The target is the MCM-like protein MJ0961 from Methanocaldococcus jannaschii.

Target sequence: RNEELIETLNELGRKKNIIDILSNYLISQIKGYELVKKAIFLQQIKGAFKFLPDGTPLRRDSHILLITDPGIGKSTMLRRIARLFPQNAYASVTTATGGGLTAIVTREATEIGDGWVVKPGVFVRANEGTACIDELTVDKNVMKYILEAMESQTIHVNKGGINVKLPARCAVLAACNPKRGRFDRNLTVIEQIDIPAPLLSRFDLIFPLMDKPNRKSDEEIAEHILNTHIETATKDYKILGAIDIDGITVDEKLLKYYIIYARSCAYIEENQDLYLGEFDETKLIMPYLTDKAKKMIKKYYLEMRKLGEGDNPIPITARQLEAIIRIAEMHAKARLSDKVEDVDAEVAISIIDDCLKQVAYD

Starting nanobody sequence: EVQLVESGGGVVQPGGSLRLSCAASGFTFSSYALYWYRQAAGIERELIASIDTGGDTNYVDSVKGRFTISRDNSENTMYLQMNSLRAEDTGLYYCATDYYDFLTGSEYDYWGQGTLVTVSS

All structures and binding changes described here are computed predictions, not measurements.

## Step 1

What does S31→D/A33→T/Y100→W do to the starting nanobody?

Result: The variant is expected to be a stronger binder and becomes the reference, the design on which further edits are made and judged. In CDR3, W100 adds packing on target V105 and H156 but loses the tyrosine's hydrogen bond to the target N158 backbone. In CDR1, D31 only grazes target T97, while T33 rests on target T106 as alanine does. Several polar contacts vanish elsewhere, so the contacts do not readily explain the gain.

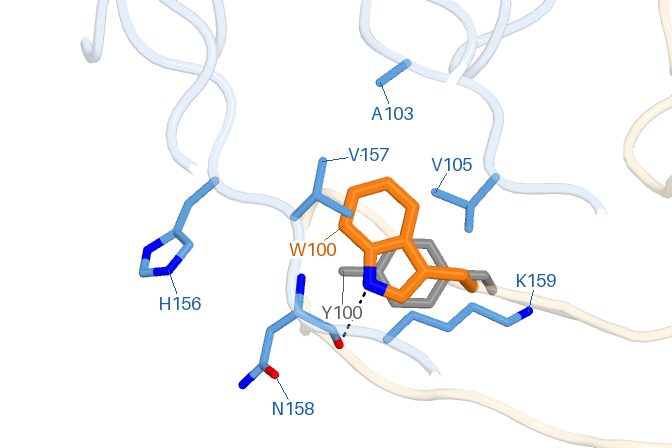
Y100→W beside target V105 and H156 to K159, with the old side chain gray, the new one orange and target residues blue. Dashes in these pictures mark polar contacts in a single prediction; the description keeps to bonds found in a majority of the models.

## Step 2

How does G54→Y/W100→Y fare?

Result: A stronger binder is expected, and both edits enter the reference. Glycine 54 in CDR2 has no lasting contact, whereas Y54 lies against target G100 and I104 and hydrogen-bonds to the G100 backbone. Binder Y100 regains its bond to target N158. The new ring plausibly fills unused space, though this step cannot separate the edits.

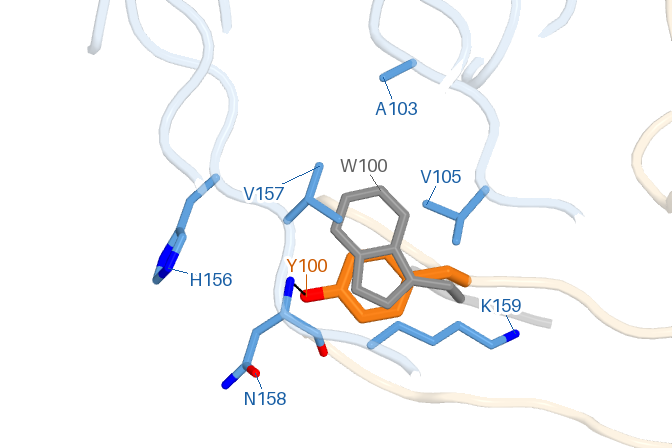
W100→Y with target V105, V157, N158 and K159.

## Step 3

What comes of Y32→H/D61→K/S106→T?

Result: Predicted binding is about the same, and the reference stays. At framework position 61, lysine turns a like-charge pairing with target E111 into a salt bridge, with no evident net benefit. Binder positions 32 and 106 make no steady contact before or after, and binder Y99 loses its hydrogen bond to target Y145.

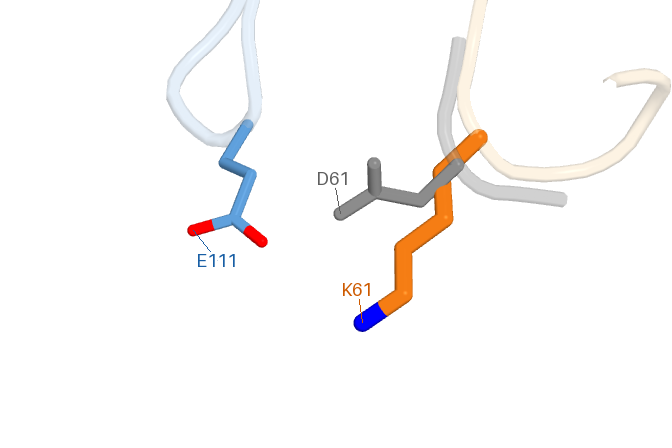
D61→K next to target E111.

## Step 4

What is the effect of Y54→G/D61→K?

Result: This design is expected to be a weaker binder and is set aside. Removing the ring at binder position 54 removes its packing on target G100 and I104, along with its hydrogen bond. Binder K61 finds no steady partner here, so the missing tyrosine is the likelier cause.

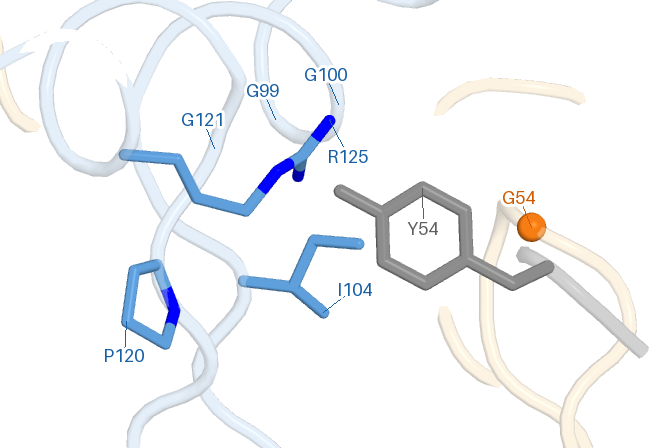
Y54→G among target G100, I104, P120 and G121.

## Step 5

How does S30→R/D61→K/Y110→H compare with the reference?

Result: It is expected to be a comparable binder, so the edits are not kept. While binder S30 only brushes target T97, the longer R30 lies against it, hydrogen-bonds to the target A96 backbone and forms a salt bridge with target D139. Binder K61 and H110 have no stable contacts. The new polar bonds may do little more than replace bonds to water.

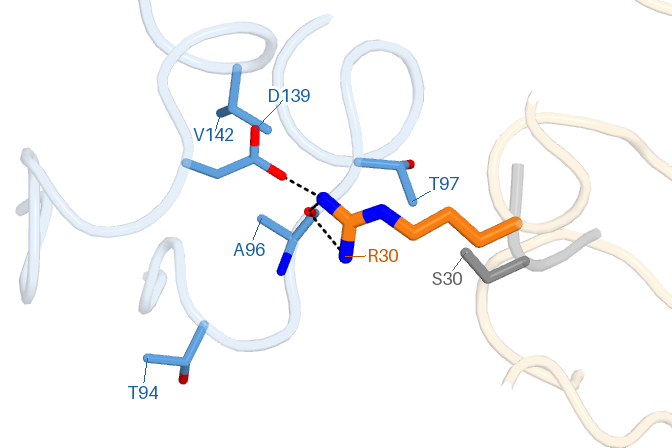
S30→R with target A96, T97 and D139.

## Step 6

What does D61→K do alone?

Result: Little change in binding is expected, and the reference stands. Lysine removes the like-charge pairing with target E111 but hardly reaches that residue. Elsewhere, binder Y100 and F102 pick up packing on target V105 and H156, respectively. Since this edit is neutral alone, the loss in step 4 points to removal of Y54.

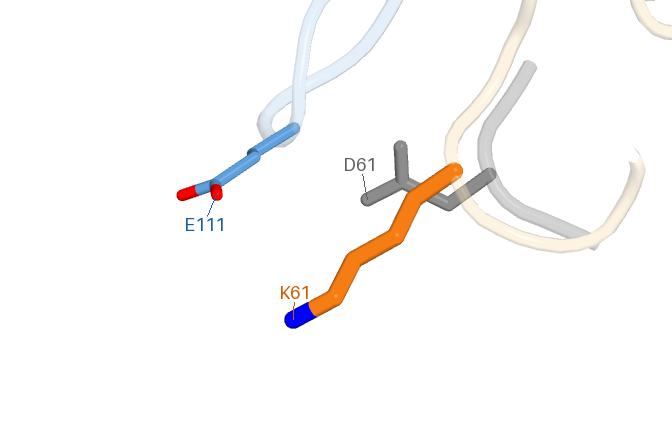
D61→K and target E111.

## Step 7

What happens with T33→Q/D61→K/F102→W?

Result: The design is expected to be a stronger binder and becomes the reference. In CDR3, F102 touches only target I155, while the larger W102 also covers target T102, Y145 and E148. It hydrogen-bonds to target T102 too, as an indole NH can and a phenyl ring cannot. Binder Q33 reaches the target V105 backbone with a hydrogen bond, and K61 has no settled contact. Binder Y35, S50 and D56 gain polar links to target T106, R107 and K119, respectively. Tryptophan is a plausible contributor, but it is not isolated here.

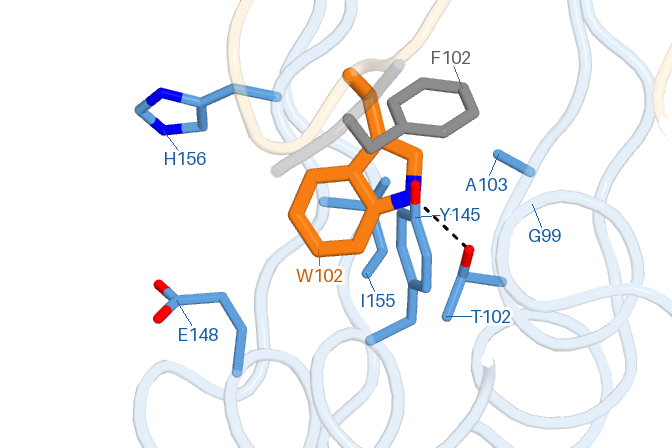
F102→W amid target T102, Y145, E148 and I155.

## Step 8

Does S30→R/Q33→T/Y110→H alter binding?

Result: The variant is expected to bind about as well, and the reference is unchanged. Binder T33 still rests on target T106 but lacks the bond to target V105, and the links just gained by binder Y35, S50 and D56 disappear. Binder R30 skims target T94, T95 and T97, and H110 makes no lasting contact. The bonds that accompany Q33 appear dispensable, unless the other edits compensate.

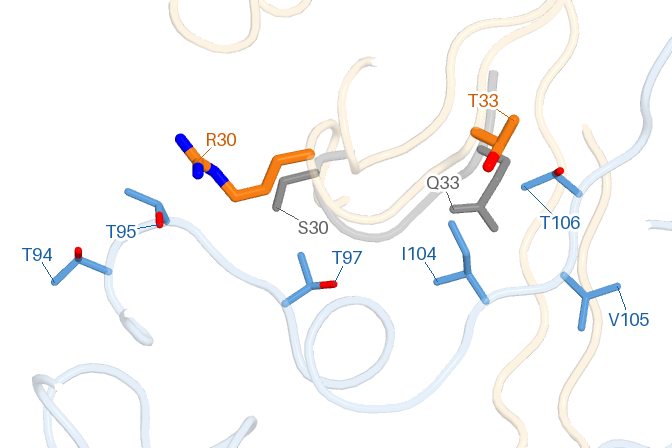
Q33→T and S30→R with target T94, T95, T97, V105 and T106.

## Step 9

What follows from Y99→H/D109→E?

Result: A similar binder is expected, and neither edit is carried forward. Binder H99 loses the tyrosine's hydrogen bond to target Y145. Binder E109 forms a salt bridge with target R107, where the shorter aspartate merely grazes target K159. Binder Y37 and D98 also gain links to R107, and binder D101 to target K144, yet these extra polar contacts bring no clear advantage.

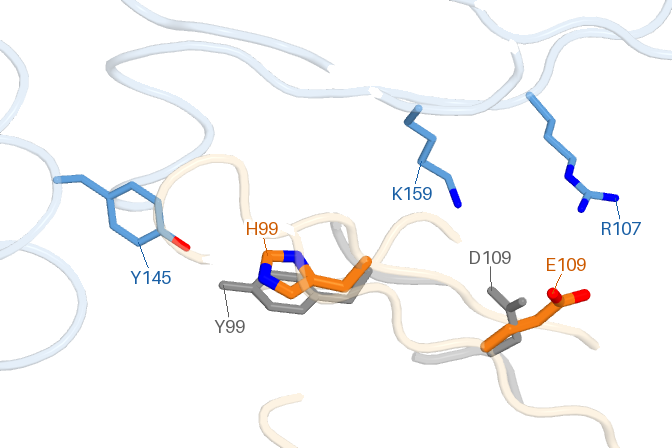
Y99→H and D109→E with target R107, Y145 and K159.

## Step 10

How does the design respond to S30→R/Y99→H/Y110→H?

Result: Expected binding stays roughly level, so the reference remains. Binder R30 settles against target T97, H99 loses touch with target Y145, and H110 has no steady partner. Together with step 9, this suggests that the hydrogen bond from binder Y99 matters little.

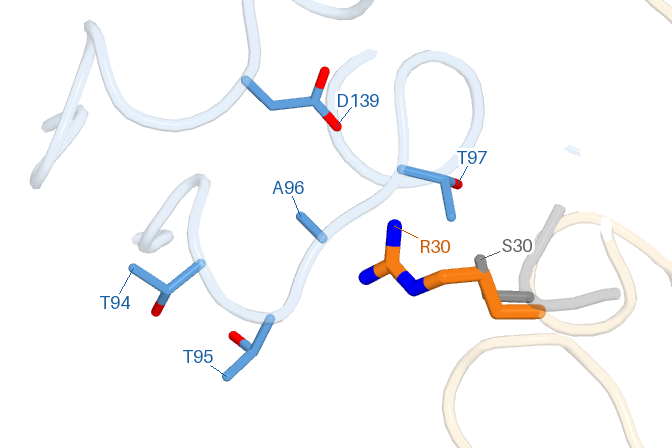
S30→R near target T94 to T97 and D139.

## Step 11

What does W102→F/S106→T bring?

Result: A weaker binder is expected, and the edits are dropped. Binder F102 keeps target I155 but trades T102, Y145 and E148 for target A103, V105 and V157, losing the hydrogen bond. Binder D101 also comes off target Y145, and binder E107 loses its salt bridge to target K159. Binder position 106 has no stable contact either way, which implicates the smaller ring.

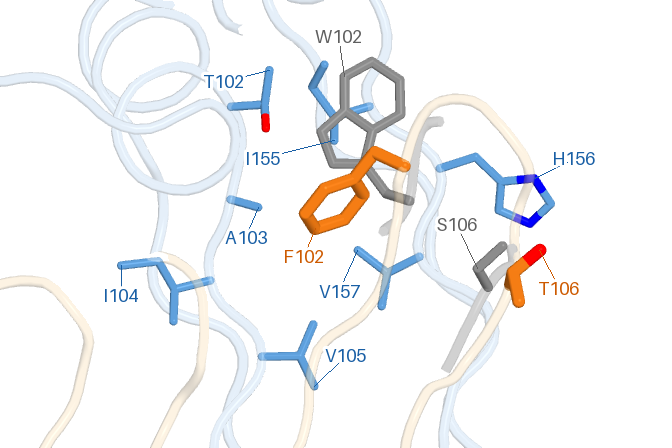
W102→F and S106→T with target T102, A103, V105, I155 and V157.

## Step 12

What about W102→N on its own?

Result: This variant is expected to be a much weaker binder and is not kept. Asparagine leaves the tryptophan's site and hydrogen-bonds to target K159 instead. The nanobody shifts on the target, gaining contacts with target T97 but losing others with target I104, W116 and K119. A small polar side chain apparently cannot replace the broad ring as an anchor.

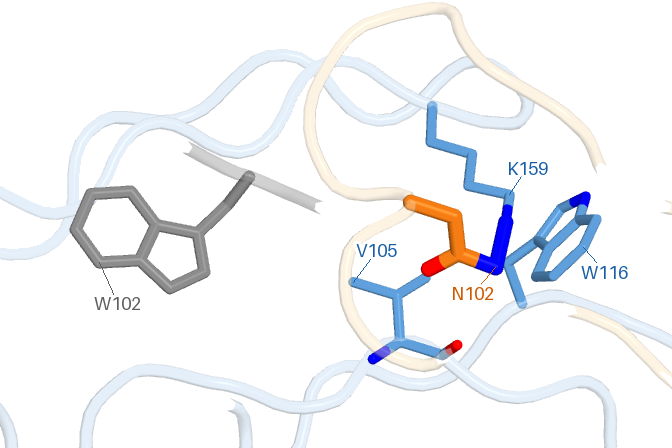
W102→N with target V105, W116 and K159, the old binder laid onto the new pose.

## Step 13

How does S30→R/D109→E turn out?

Result: It is expected to be a slightly stronger binder and becomes the reference. Binder R30 replaces serine's glancing contact with target T97 by a salt bridge to target D139. Binder E109 lacks even aspartate's light touch on target K159, though binder Y37 gains a hydrogen bond to target R107. Both edits also occur in neutral variants, so neither earns sole credit.

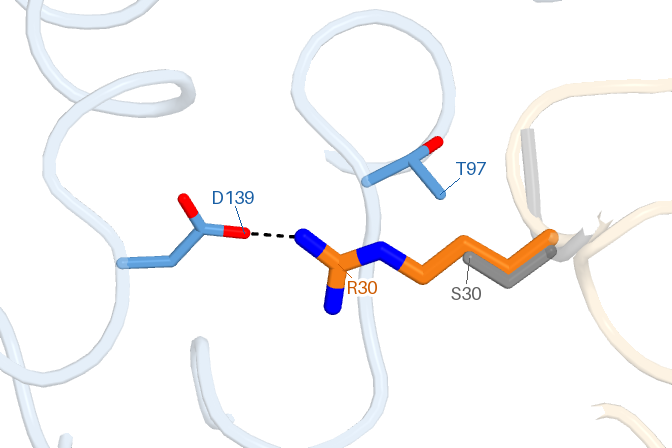
S30→R beside target T97 and D139.

## Step 14

What is the outcome of S106→T/E109→D/Y110→H?

Result: A slightly weaker binder is expected, so the reference holds. None of these CDR3 positions touches the target steadily before or after, and the contacts leave the small decline unexplained.

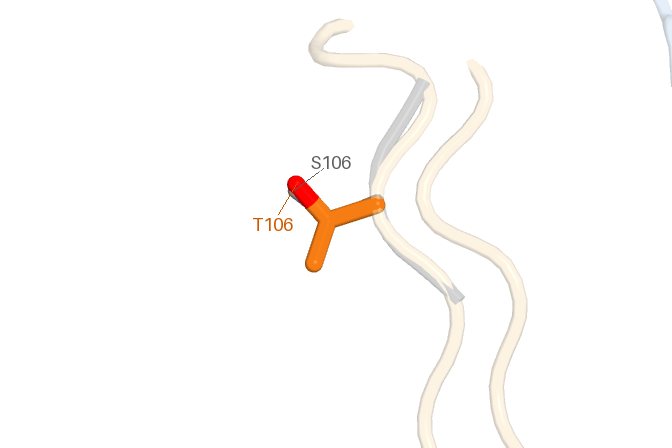
S106→T, with no target residue close enough to draw.

## Step 15

How does D98→I/Y100→Q affect the design?

Result: It is expected to be a far weaker binder and is discarded. In the reference, binder D98 rests on target W116, while binder Y100 spans target V105, V157, N158 and K159 and bonds to the N158 backbone. The variant cannot be placed reliably on the target, so its contacts are unknown. Losing the ring, the charge or both could be responsible.

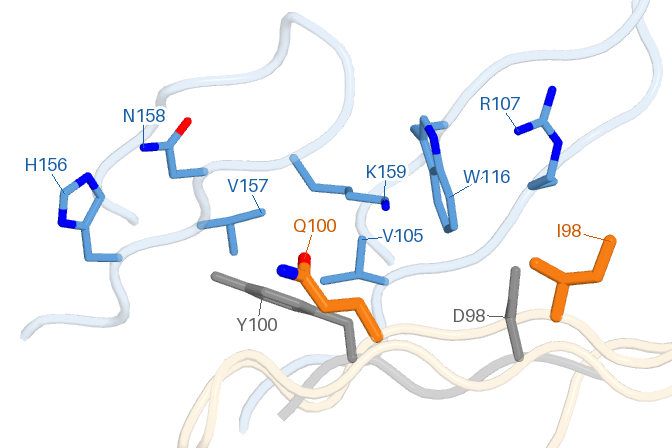
Y100→Q and D98→I with target V105, W116, V157, N158 and K159.

## Step 16

Where does Y32→H/E109→D/Y110→H leave binding?

Result: The design is expected to be a slightly weaker binder, and the reference stays. No edited position has a lasting target contact in either form, although binder Y99 loses its bond to target Y145. Step 14 shares E109→D/Y110→H, hinting at a small indirect cost from that pair.

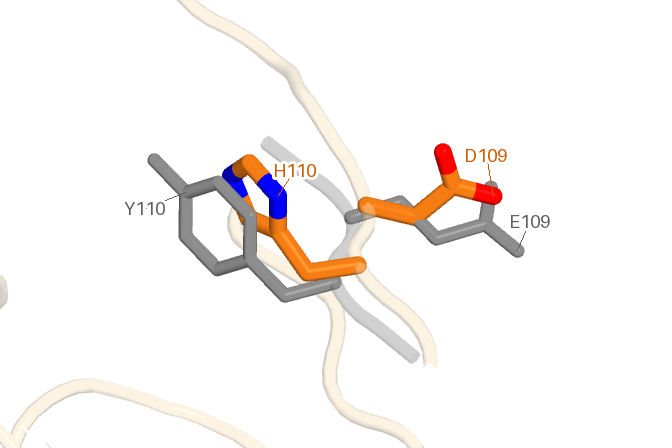
E109→D and Y110→H, with no target residue near enough to show.

## Step 17

What does W102→F/E109→D/Y110→H do?

Result: The expectation is a weaker binder, and the edits are not adopted. This time binder F102 keeps the packing on target T102, Y145, E148 and I155, but the hydrogen bond is gone. As in step 11, binder D101 and E107 lose contacts with target Y145 and K159. Binder positions 109 and 110 still have no steady partners. The drop exceeds those in steps 14 and 16, again suggesting a preference for tryptophan.

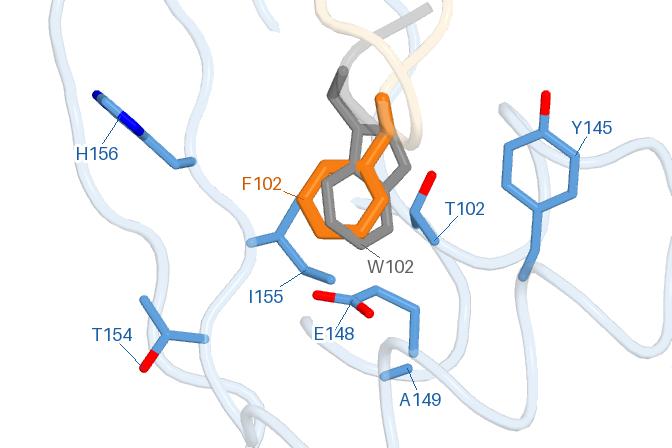
W102→F among target T102, Y145, E148 and I155.

## The final design

The best design is the reference from step 13, which differs from the start by S30→R/S31→D/A33→Q/G54→Y/D61→K/F102→W/D109→E. It is expected to be a far stronger binder than the starting nanobody, and its interface is predicted with confidence.

Final sequence: EVQLVESGGGVVQPGGSLRLSCAASGFTFRDYQLYWYRQAAGIERELIASIDTYGDTNYVKSVKGRFTISRDNSENTMYLQMNSLRAEDTGLYYCATDYYDWLTGSEYEYWGQGTLVTVSS

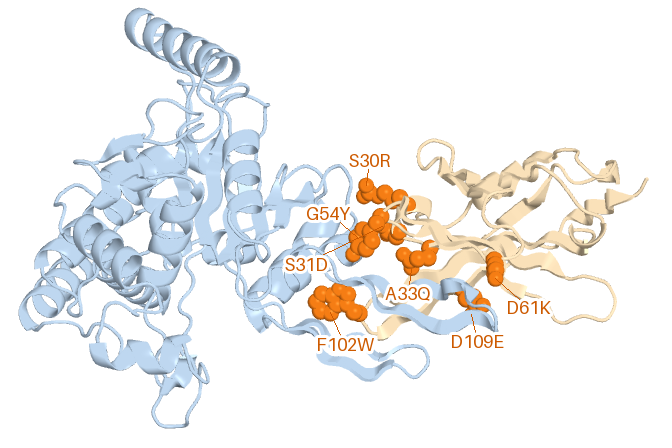
The whole final complex, with the target pale blue, the binder pale orange and the side chains that differ from the start as orange spheres.

## What does this target want from a binder?

The predictions favor large aromatic side chains that combine packing with a hydrogen bond. The clearest case is tryptophan at binder position 102, against target T102, Y145, E148 and I155. Tyrosine is favored over glycine at position 54, against target G100 and I104. Binder D98 and Y100, facing target W116 and V157 to K159, are best kept together, although tryptophan at 100 also appears in an improved design.

Around these anchors, binder Y35, Y37, L47, S50 and N58 engage the target strand around R107, D52 pairs with target K119, and L103 lies on the helix bearing target Y145. These positions are never edited, so their preferences are untested. The pair R30/E109 offers a slight predicted gain, while K61 alone is neutral and Q33 and Y99 seem replaceable.

The predictions argue against shrinking position 102, above all to asparagine, against stripping the ring from 54, and against D98→I/Y100→Q. They also give little reason to count on an added salt bridge, since several variants gain one with no change in expected binding.